User: Which surface of PqqD from Methylacidiphilum caldifontis does this nanobody cover?

Target: MDVEMVNRVEIPDWICYERIDNEIIMVDPTTWQYYKLDNYGAVLWEKLVALKGDVKALKNWVFEHFEADPQQMGKDIDLFIQRLVENGILVKPEVEKNPSFQG

Starting nanobody: QVQLVETGGGLVQAGGSLRLSCATSGFDLSDYTTGWYRQAPGKERELVASIGLFGITDYADSVKGRFTISRDNAKNTISLEMNSLKPDDTAVYYCNITDFLFGGTVNWGQGTQVTVSS

In silico complex, binder last:
């Protein structure tokens, strides 16, 4: 199964997080897993939260506010999202359309 | 296996310059936050400079304007250009990588000594 780009994600209500200095500490109380976003990941997380999980809008914001290769920035954002989804911190919704599940 | 090897340290007079290099292998450098730390005798290790997602850099106040961190993903190297060196910059300098999601230092190098004479 190929990895698919995600346009939108859901942020579960039960993820507990707190900003400490330039970093974010997160805890998943269902698994007792602890995470720490560095200063760069913390910026992305807070912006993603402010955008209510709209990954497309997050990419547009990053492209407007940073001077780097857009293709590389897009790859970095996709990796960030994928790793958060893989760890259960973000959830893929059915919002893009139940693509009849490609089934 | 992940490896980090620092080079470029040495003895230099105050006001001089050095360029530290960190050769990396066993991972894709662009997937990590990387940085330089230093530790003087009897002191805790402190961040000097880091470079993270999108190439965004951050510096300790004590080195701003004098030090420049850079990353060359094609050569798997992280560099620290140090100018206008002061005796207070004397320390062992370490490069490291951290995982931006899991926060902890993944690896340290063995360090390279920088000594700045007055």
């Amino acid at each position: 199964m190929d990895v698919e780009m995600v346009n939108r994600v859901e942020i579960p209500d039960w993820i507990c997080y707190e900003r400490i200095d330039n970093e974010i500490i997160m805890v998943d109380p269902t698994t007792w897993q602890y995470y720490k976003l560095d200063n760069y990941g913390a910026v992305l997380w807070e912006k993603l939260v402010a955008l209510k999980g709209d990954v497309k809008a997050l990419k547009n914001w990053v492209f407007e506010h940073f001077e780097a290769d857009p293709q590389q920035m897009g790859k970095d954002i996709d990796l960030f999202i994928q790793r958060l989804v893989e760890n259960g911190i973000l959830v893929k919704p059915e919002v893009e359309k139940n693509p009849s599940f490609q089934g | 296996q992940v490896q980090l090897v620092e080079t470029g340290g040495g003895l230099v007079q105050a006001g001089g310059s050095l360029r530290l290099s960190c050769a990396t292998s066993g991972f894709d450098l662009s997937d990590y936050t990387t940085g330089w730390y230093r530790q003087a005798p009897g002191k805790e290790r402190e961040l000097v400079a880091s470079i993270g997602l999108f190439g965004i850099t951050d510096y300790a106040d004590s080195v701003k304007g004098r030090f420049t961190i850079s990353r060359d993903n094609a050569k798997n190297t992280i560099s620290l250009e140090m100018n206008s060196l002061k005796p207070d910059d004397t320390a062992v300098y370490y490069c490291n990588i951290t995982d931006f999601l899991f926060g902890g230092t993944v690896n340290w190098g063995q360090g390279t000594q920088v000594t700045v004479s007055s």

Reply: It covers a largely helical face, including target Y40, L44 and the stretch from M73 to N87, plus the strand around Y35 and K36. Binder CDR2 lies by Y40 and L44, while CDR3 runs along the strand. Numbering is sequential along each chain, not an antibody scheme. All structures and outcomes here are computed, not measured.

User: The first round mutates binder F54->L in CDR2. What happens?

Reply: It is a predicted gain, and L54 is carried forward. Phenylalanine contacts target L44, V62, M73, D76 and I77. Leucine keeps the first three, adds F66 and hydrogen-bonds to D76 through the backbone. A smaller hydrophobic side chain probably fits this pocket more comfortably.

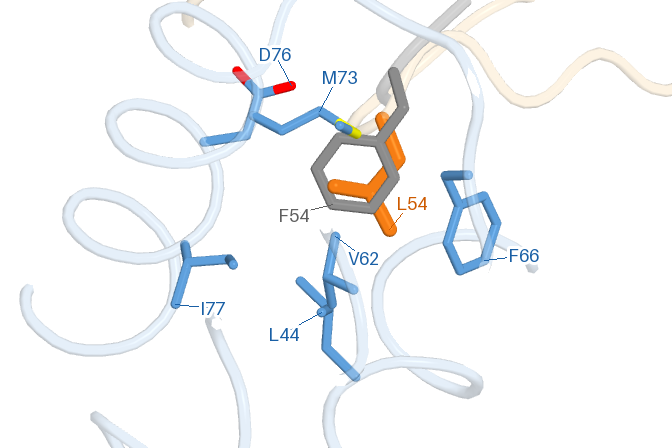
F54->L, with the old side chain gray, the new one orange, and target residues including L44, V62, F66 and M73 blue. Each close-up shows one of several predicted models, with close polar atoms joined by dashes; the discussion ignores those that don't recur across predictions.

User: What about T57->L, F100->P and F102->N?

Reply: Together they give a predicted loss, with no reliable placement on the target. Proline lacks an amide hydrogen, which could break binder F100's backbone pairing with target D38, and asparagine removes a ring from target Y35. Neither effect is isolated.

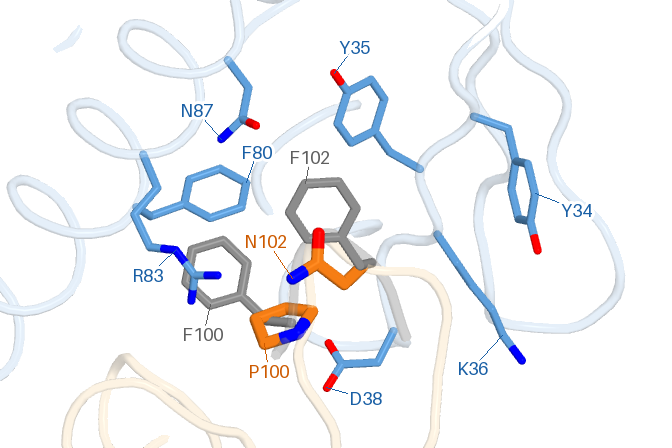
F100->P and F102->N near target Y35, D38, F80 and R83.

User: And L54->S, F102->L and G103->S?

Reply: A large predicted loss follows, and the binding mode becomes uncertain. Serine at 54 would leave the hydrophobic pocket underfilled, though the other mutations may disturb contacts with target Y35 and K36.

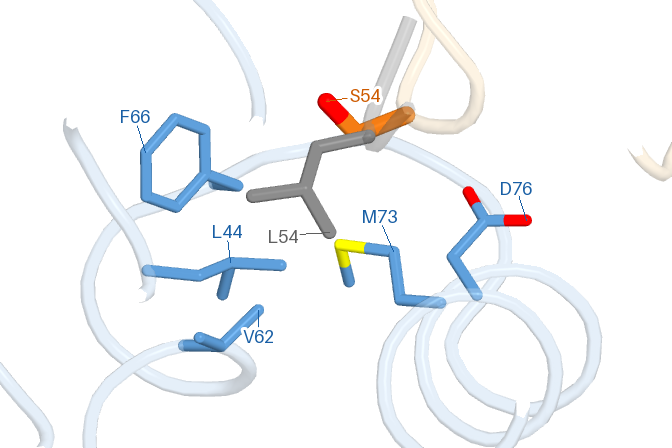
L54->S overlaid on the earlier pose, near target L44, V62 and M73.

User: How do T33->N, L53->P and I56->V fare?

Reply: They bring a large predicted loss, without a dependable pose. In the running best, binder T33 hydrogen-bonds to target D38, L53 meets F80, and I56 meets Y40 and F66. Proline might distort CDR2, but any of these mutations could contribute.

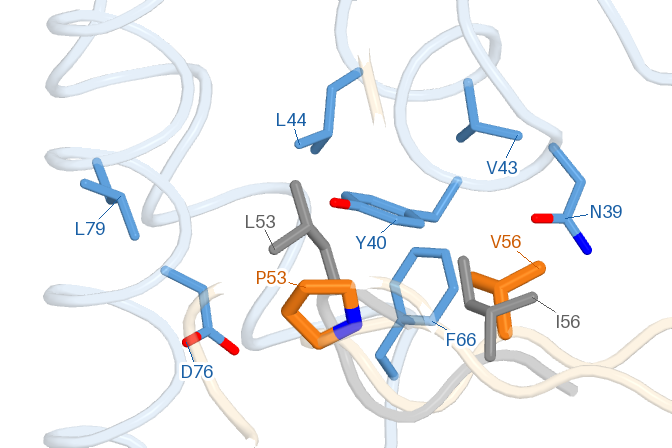
I56->V and L53->P near target Y40, L44 and F66.

User: What do F100->L and L101->V do in CDR3?

Reply: The pair yields a predicted gain and joins the running best. The binder shifts, giving up backbone bonds to target D38 and K36 and the hydrogen bonds from binder T33 and S50. L100 now rests against target D76 and L79, V101 takes over F80 and R83, and binder S30 and D31 reach target K75. The smaller side chains may allow closer seating against that helix.

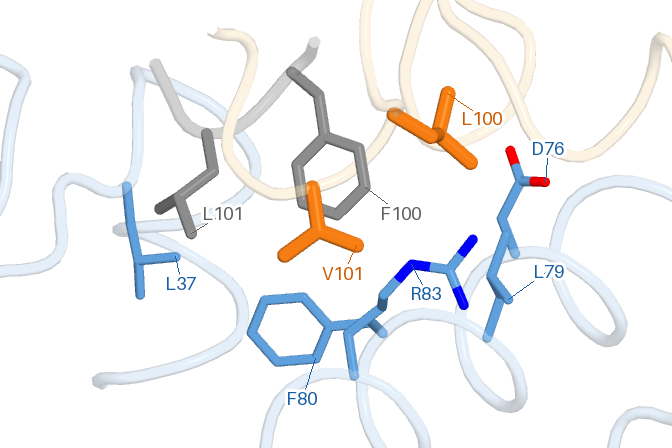
L101->V and F100->L, with the old binder overlaid on the new pose, near target D76, L79, F80 and R83.

User: Next come G55->W, L100->I, V101->T and F102->N.

Reply: The predicted loss is large, and no trustworthy complex emerges. Binder F102 has been covering target Y35, L37, L84 and I89, a hydrophobic patch ill suited to asparagine. Tryptophan may also crowd CDR2.

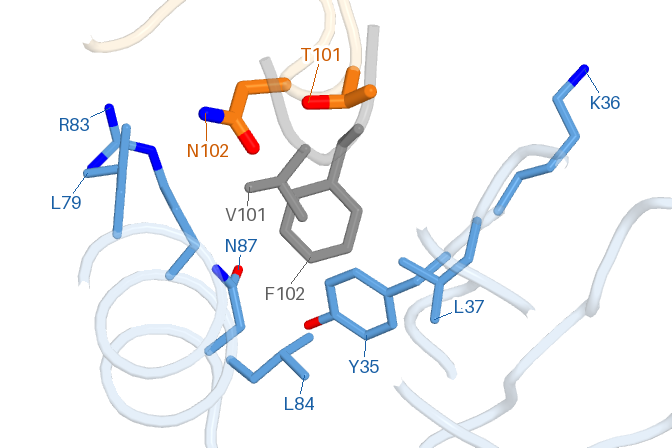
F102->N and V101->T overlaid on the earlier pose, near target Y35, L37, R83 and L84.

User: What of G55->A with D99->H?

Reply: This is a large predicted loss, leaving the pose unresolved. Histidine removes the negative charge behind binder D99's salt bridge to target R83. Alanine could also strain the backbone where G55 bonds to target D76.

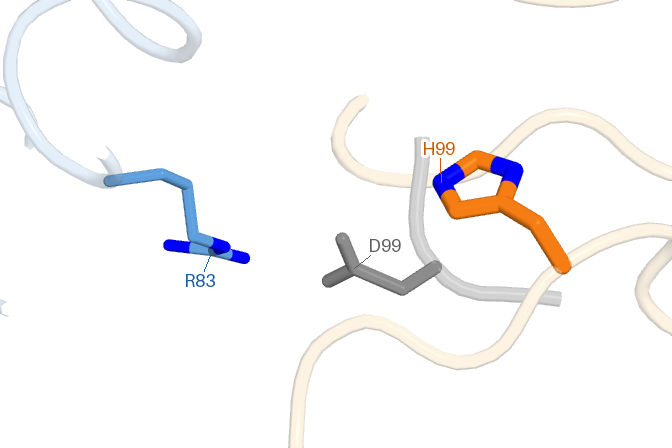
D99->H overlaid on the earlier pose, beside target R83.

User: And D31->N with F102->Y?

Reply: These produce a large predicted loss and no convincing placement. Asparagine cannot keep binder D31's salt bridge to target K75, and tyrosine brings a hydroxyl to a hydrophobic patch. Either could matter.

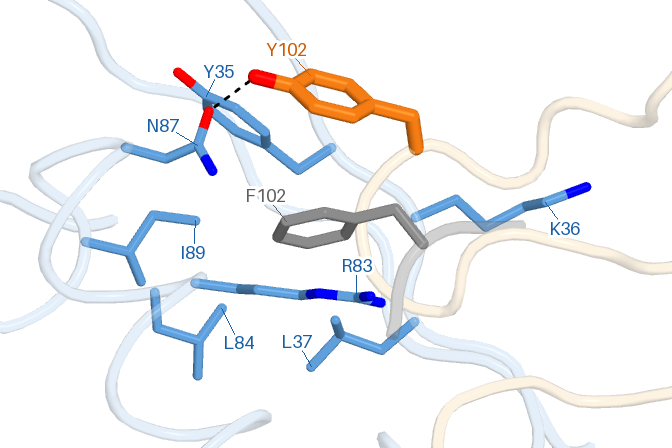
F102->Y near target Y35, L37, L84 and I89.

User: How about S30->D, T34->S and G52->V?

Reply: A predicted gain results, so all three stay. Binder position 30 turns its hydrogen bond with target K75 into a salt bridge, while D31 loses its own. V52 leans on target Y40, where glycine only grazes D76. Position 34 makes no lasting contact either way. The charge pairing and added packing may both help.

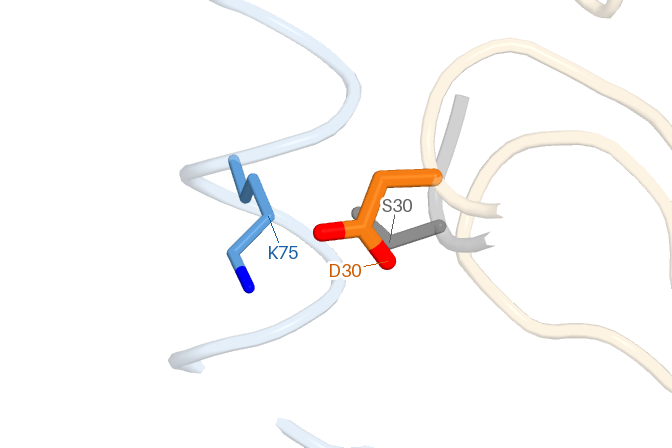
S30->D beside target K75.

User: What does G55->F do alone?

Reply: It causes a large predicted loss, with no settled pose. Glycine's backbone bonds to target D76 in the running best. This spot probably needs glycine's small size or backbone freedom, consistent with the tryptophan and alanine variants.

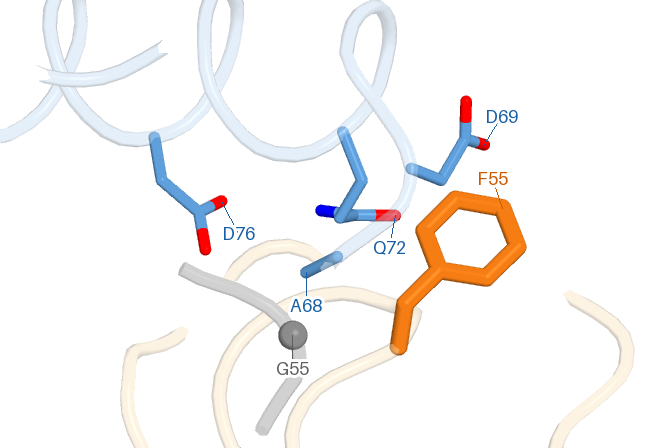
G55->F overlaid on the earlier pose, near target A68, D69, Q72 and D76.

User: Then T98->R with V101->I?

Reply: The outcome is a large predicted loss, and the placement is unreliable. Binder T98 has no stable target contact, whereas V101 sits against target F80 and R83, where isoleucine might be too long.

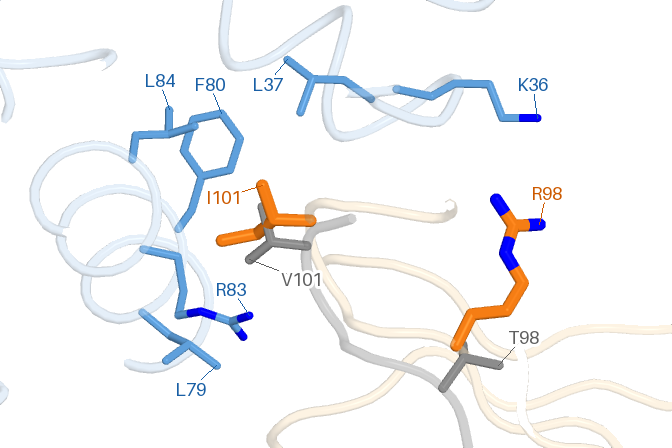
V101->I and T98->R near target L79, F80 and R83.

User: And D30->S with V101->I?

Reply: Again there is a large predicted loss without a dependable pose. Serine gives up the salt bridge to target K75, but earlier running bests tolerate it. That points toward the shared isoleucine, although it is never tested alone.

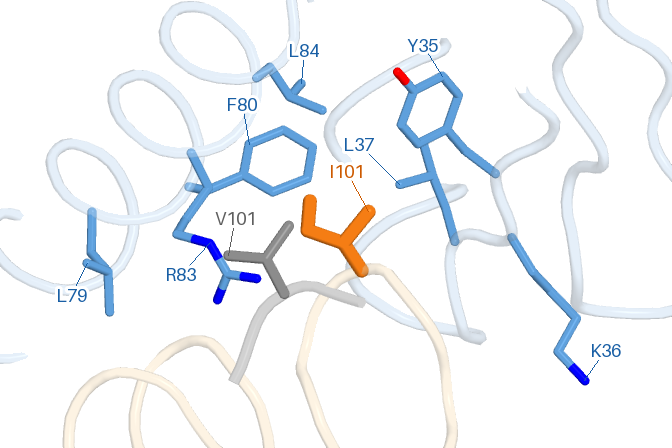
V101->I near target L37, F80, R83 and L84.

User: What about D31->E, I56->Q and D58->E?

Reply: They make a predicted gain and are retained. Binder E31 still touches target L79, and Q56 preserves contact with Y40 and F66. The longer E58 reaches target N39 for a new hydrogen bond, a plausible contributor. Binder G55 loses its bond to target D76, so that bond appears dispensable.

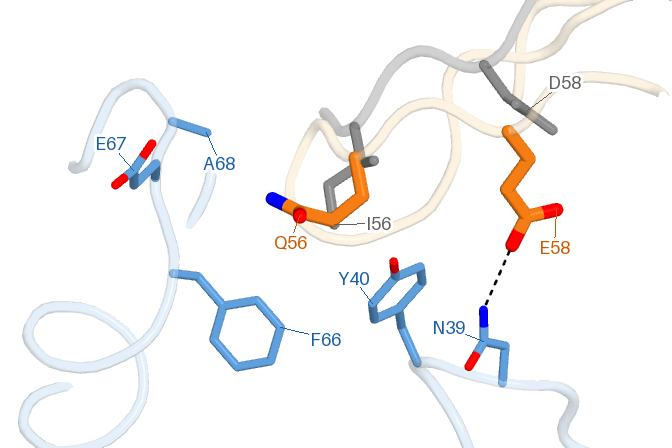
I56->Q and D58->E near target N39, Y40 and F66.

User: How do D28->T, T98->R, G104->K and T105->V compare?

Reply: This set enters the running best with a predicted gain. Binder T28 just brushes target K75, and the others have no persistent target contact before or after, so contacts do not explain the result. R98 is tolerated here, adding to the suspicion about isoleucine at 101.

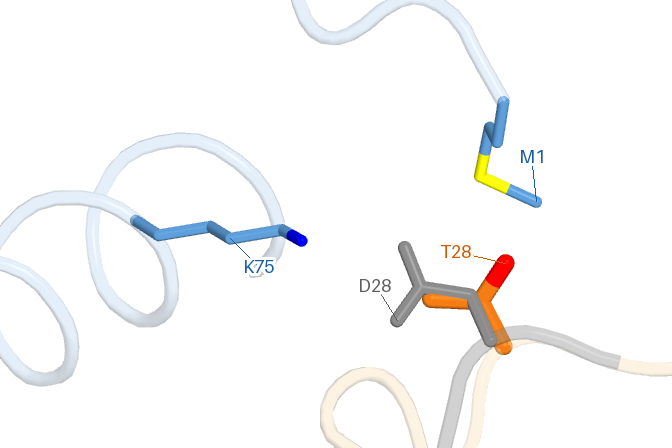
D28->T near target M1 and K75.

User: And E31->I, L100->S and V101->T?

Reply: They give a large predicted loss, though a pose persists. Binder E31 has a salt bridge to target K75 in the running best; isoleucine loses it, touching M1 and L79. S100 leaves target D76 and scarcely reaches L79, while T101 keeps F80 and R83 and adds L84. Lost charge pairing and thinner packing are likely causes.

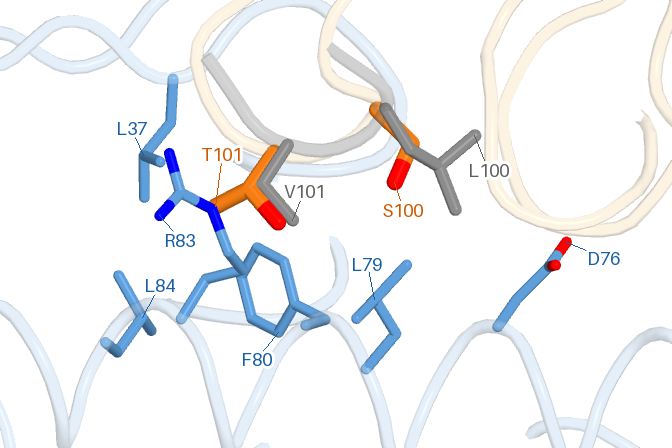
V101->T and L100->S near target D76, L79, F80 and R83.

User: What happens with L54->N alone?

Reply: The predicted loss is large, with no credible pose. Leucine nestles among target L44, V62, F66, M73 and I77. Asparagine is similar in size but polar, which suggests that the pocket needs hydrophobic character.

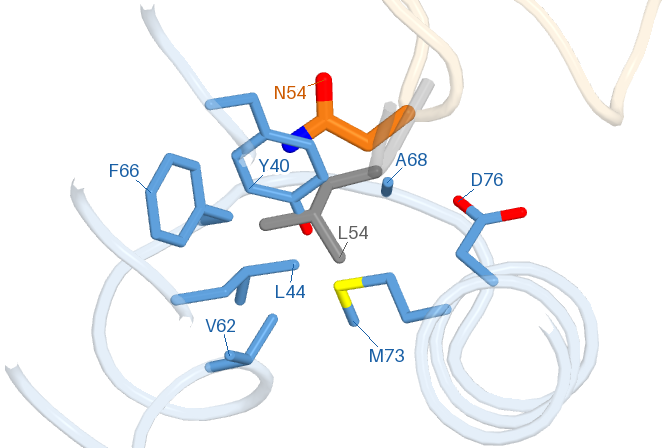
L54->N near target L44, V62, F66 and M73.

User: And L54->Y, Q56->I and D99->E?

Reply: A large predicted loss comes with an uncertain binding mode. Tyrosine could bury a hydroxyl in the pocket, and glutamate could misalign the salt bridge to target R83. Isoleucine at 56 is less suspect, since earlier running bests carry it.

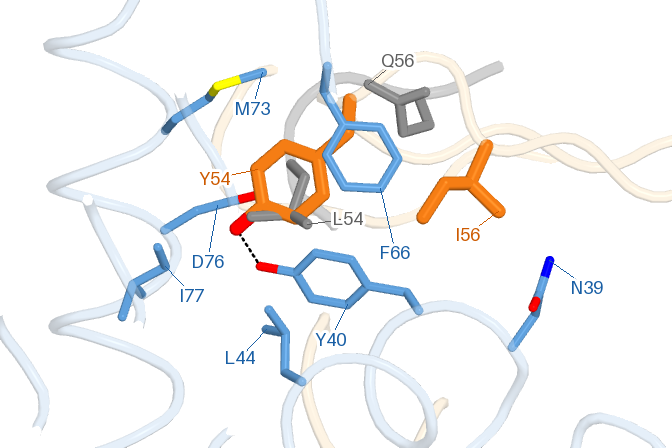
L54->Y and Q56->I near target Y40, L44, F66 and M73.

User: Which design is best overall?

Reply: The one from the round with D28->T, T98->R, G104->K and T105->V, which includes all the earlier retained mutations. It is a large predicted gain over the start, with a confidently modelled interface.

Final nanobody: QVQLVETGGGLVQAGGSLRLSCATSGFTLDEYTSGWYRQAPGKERELVASIVLLGQTEYADSVKGRFTISRDNAKNTISLEMNSLKPDDTAVYYCNIRDLVFGKVVNWGQGTQVTVSS

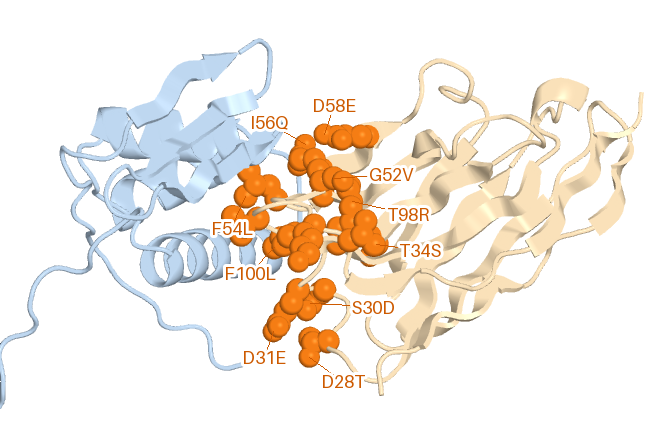
The final complex, with the target pale blue, the binder pale orange and side chains that differ from the start as orange spheres.

User: What does this target want from a binder?

Reply: The predictions favor leucine at binder 54, in the pocket formed by target L44, V62, F66, M73 and I77, with glycine beside it at 55. Binder V52, L53 and Q56 cover target Y40. In CDR3, they favor compact hydrophobic L100 and V101 against target L79 and F80, and phenylalanine at 102 over target Y35, L37, L84 and I89. Acidic residues complete the interface: binder D30 and E31 pair with target K75, D99 with R83, and E58 hydrogen-bonds to N39.

The clearest things to avoid are a polar residue at binder 54 and bulk at 55. Isoleucine at 101, replacing F102 or D99, and proline in the contact loops also look unfavorable, though that evidence comes only from combined mutations.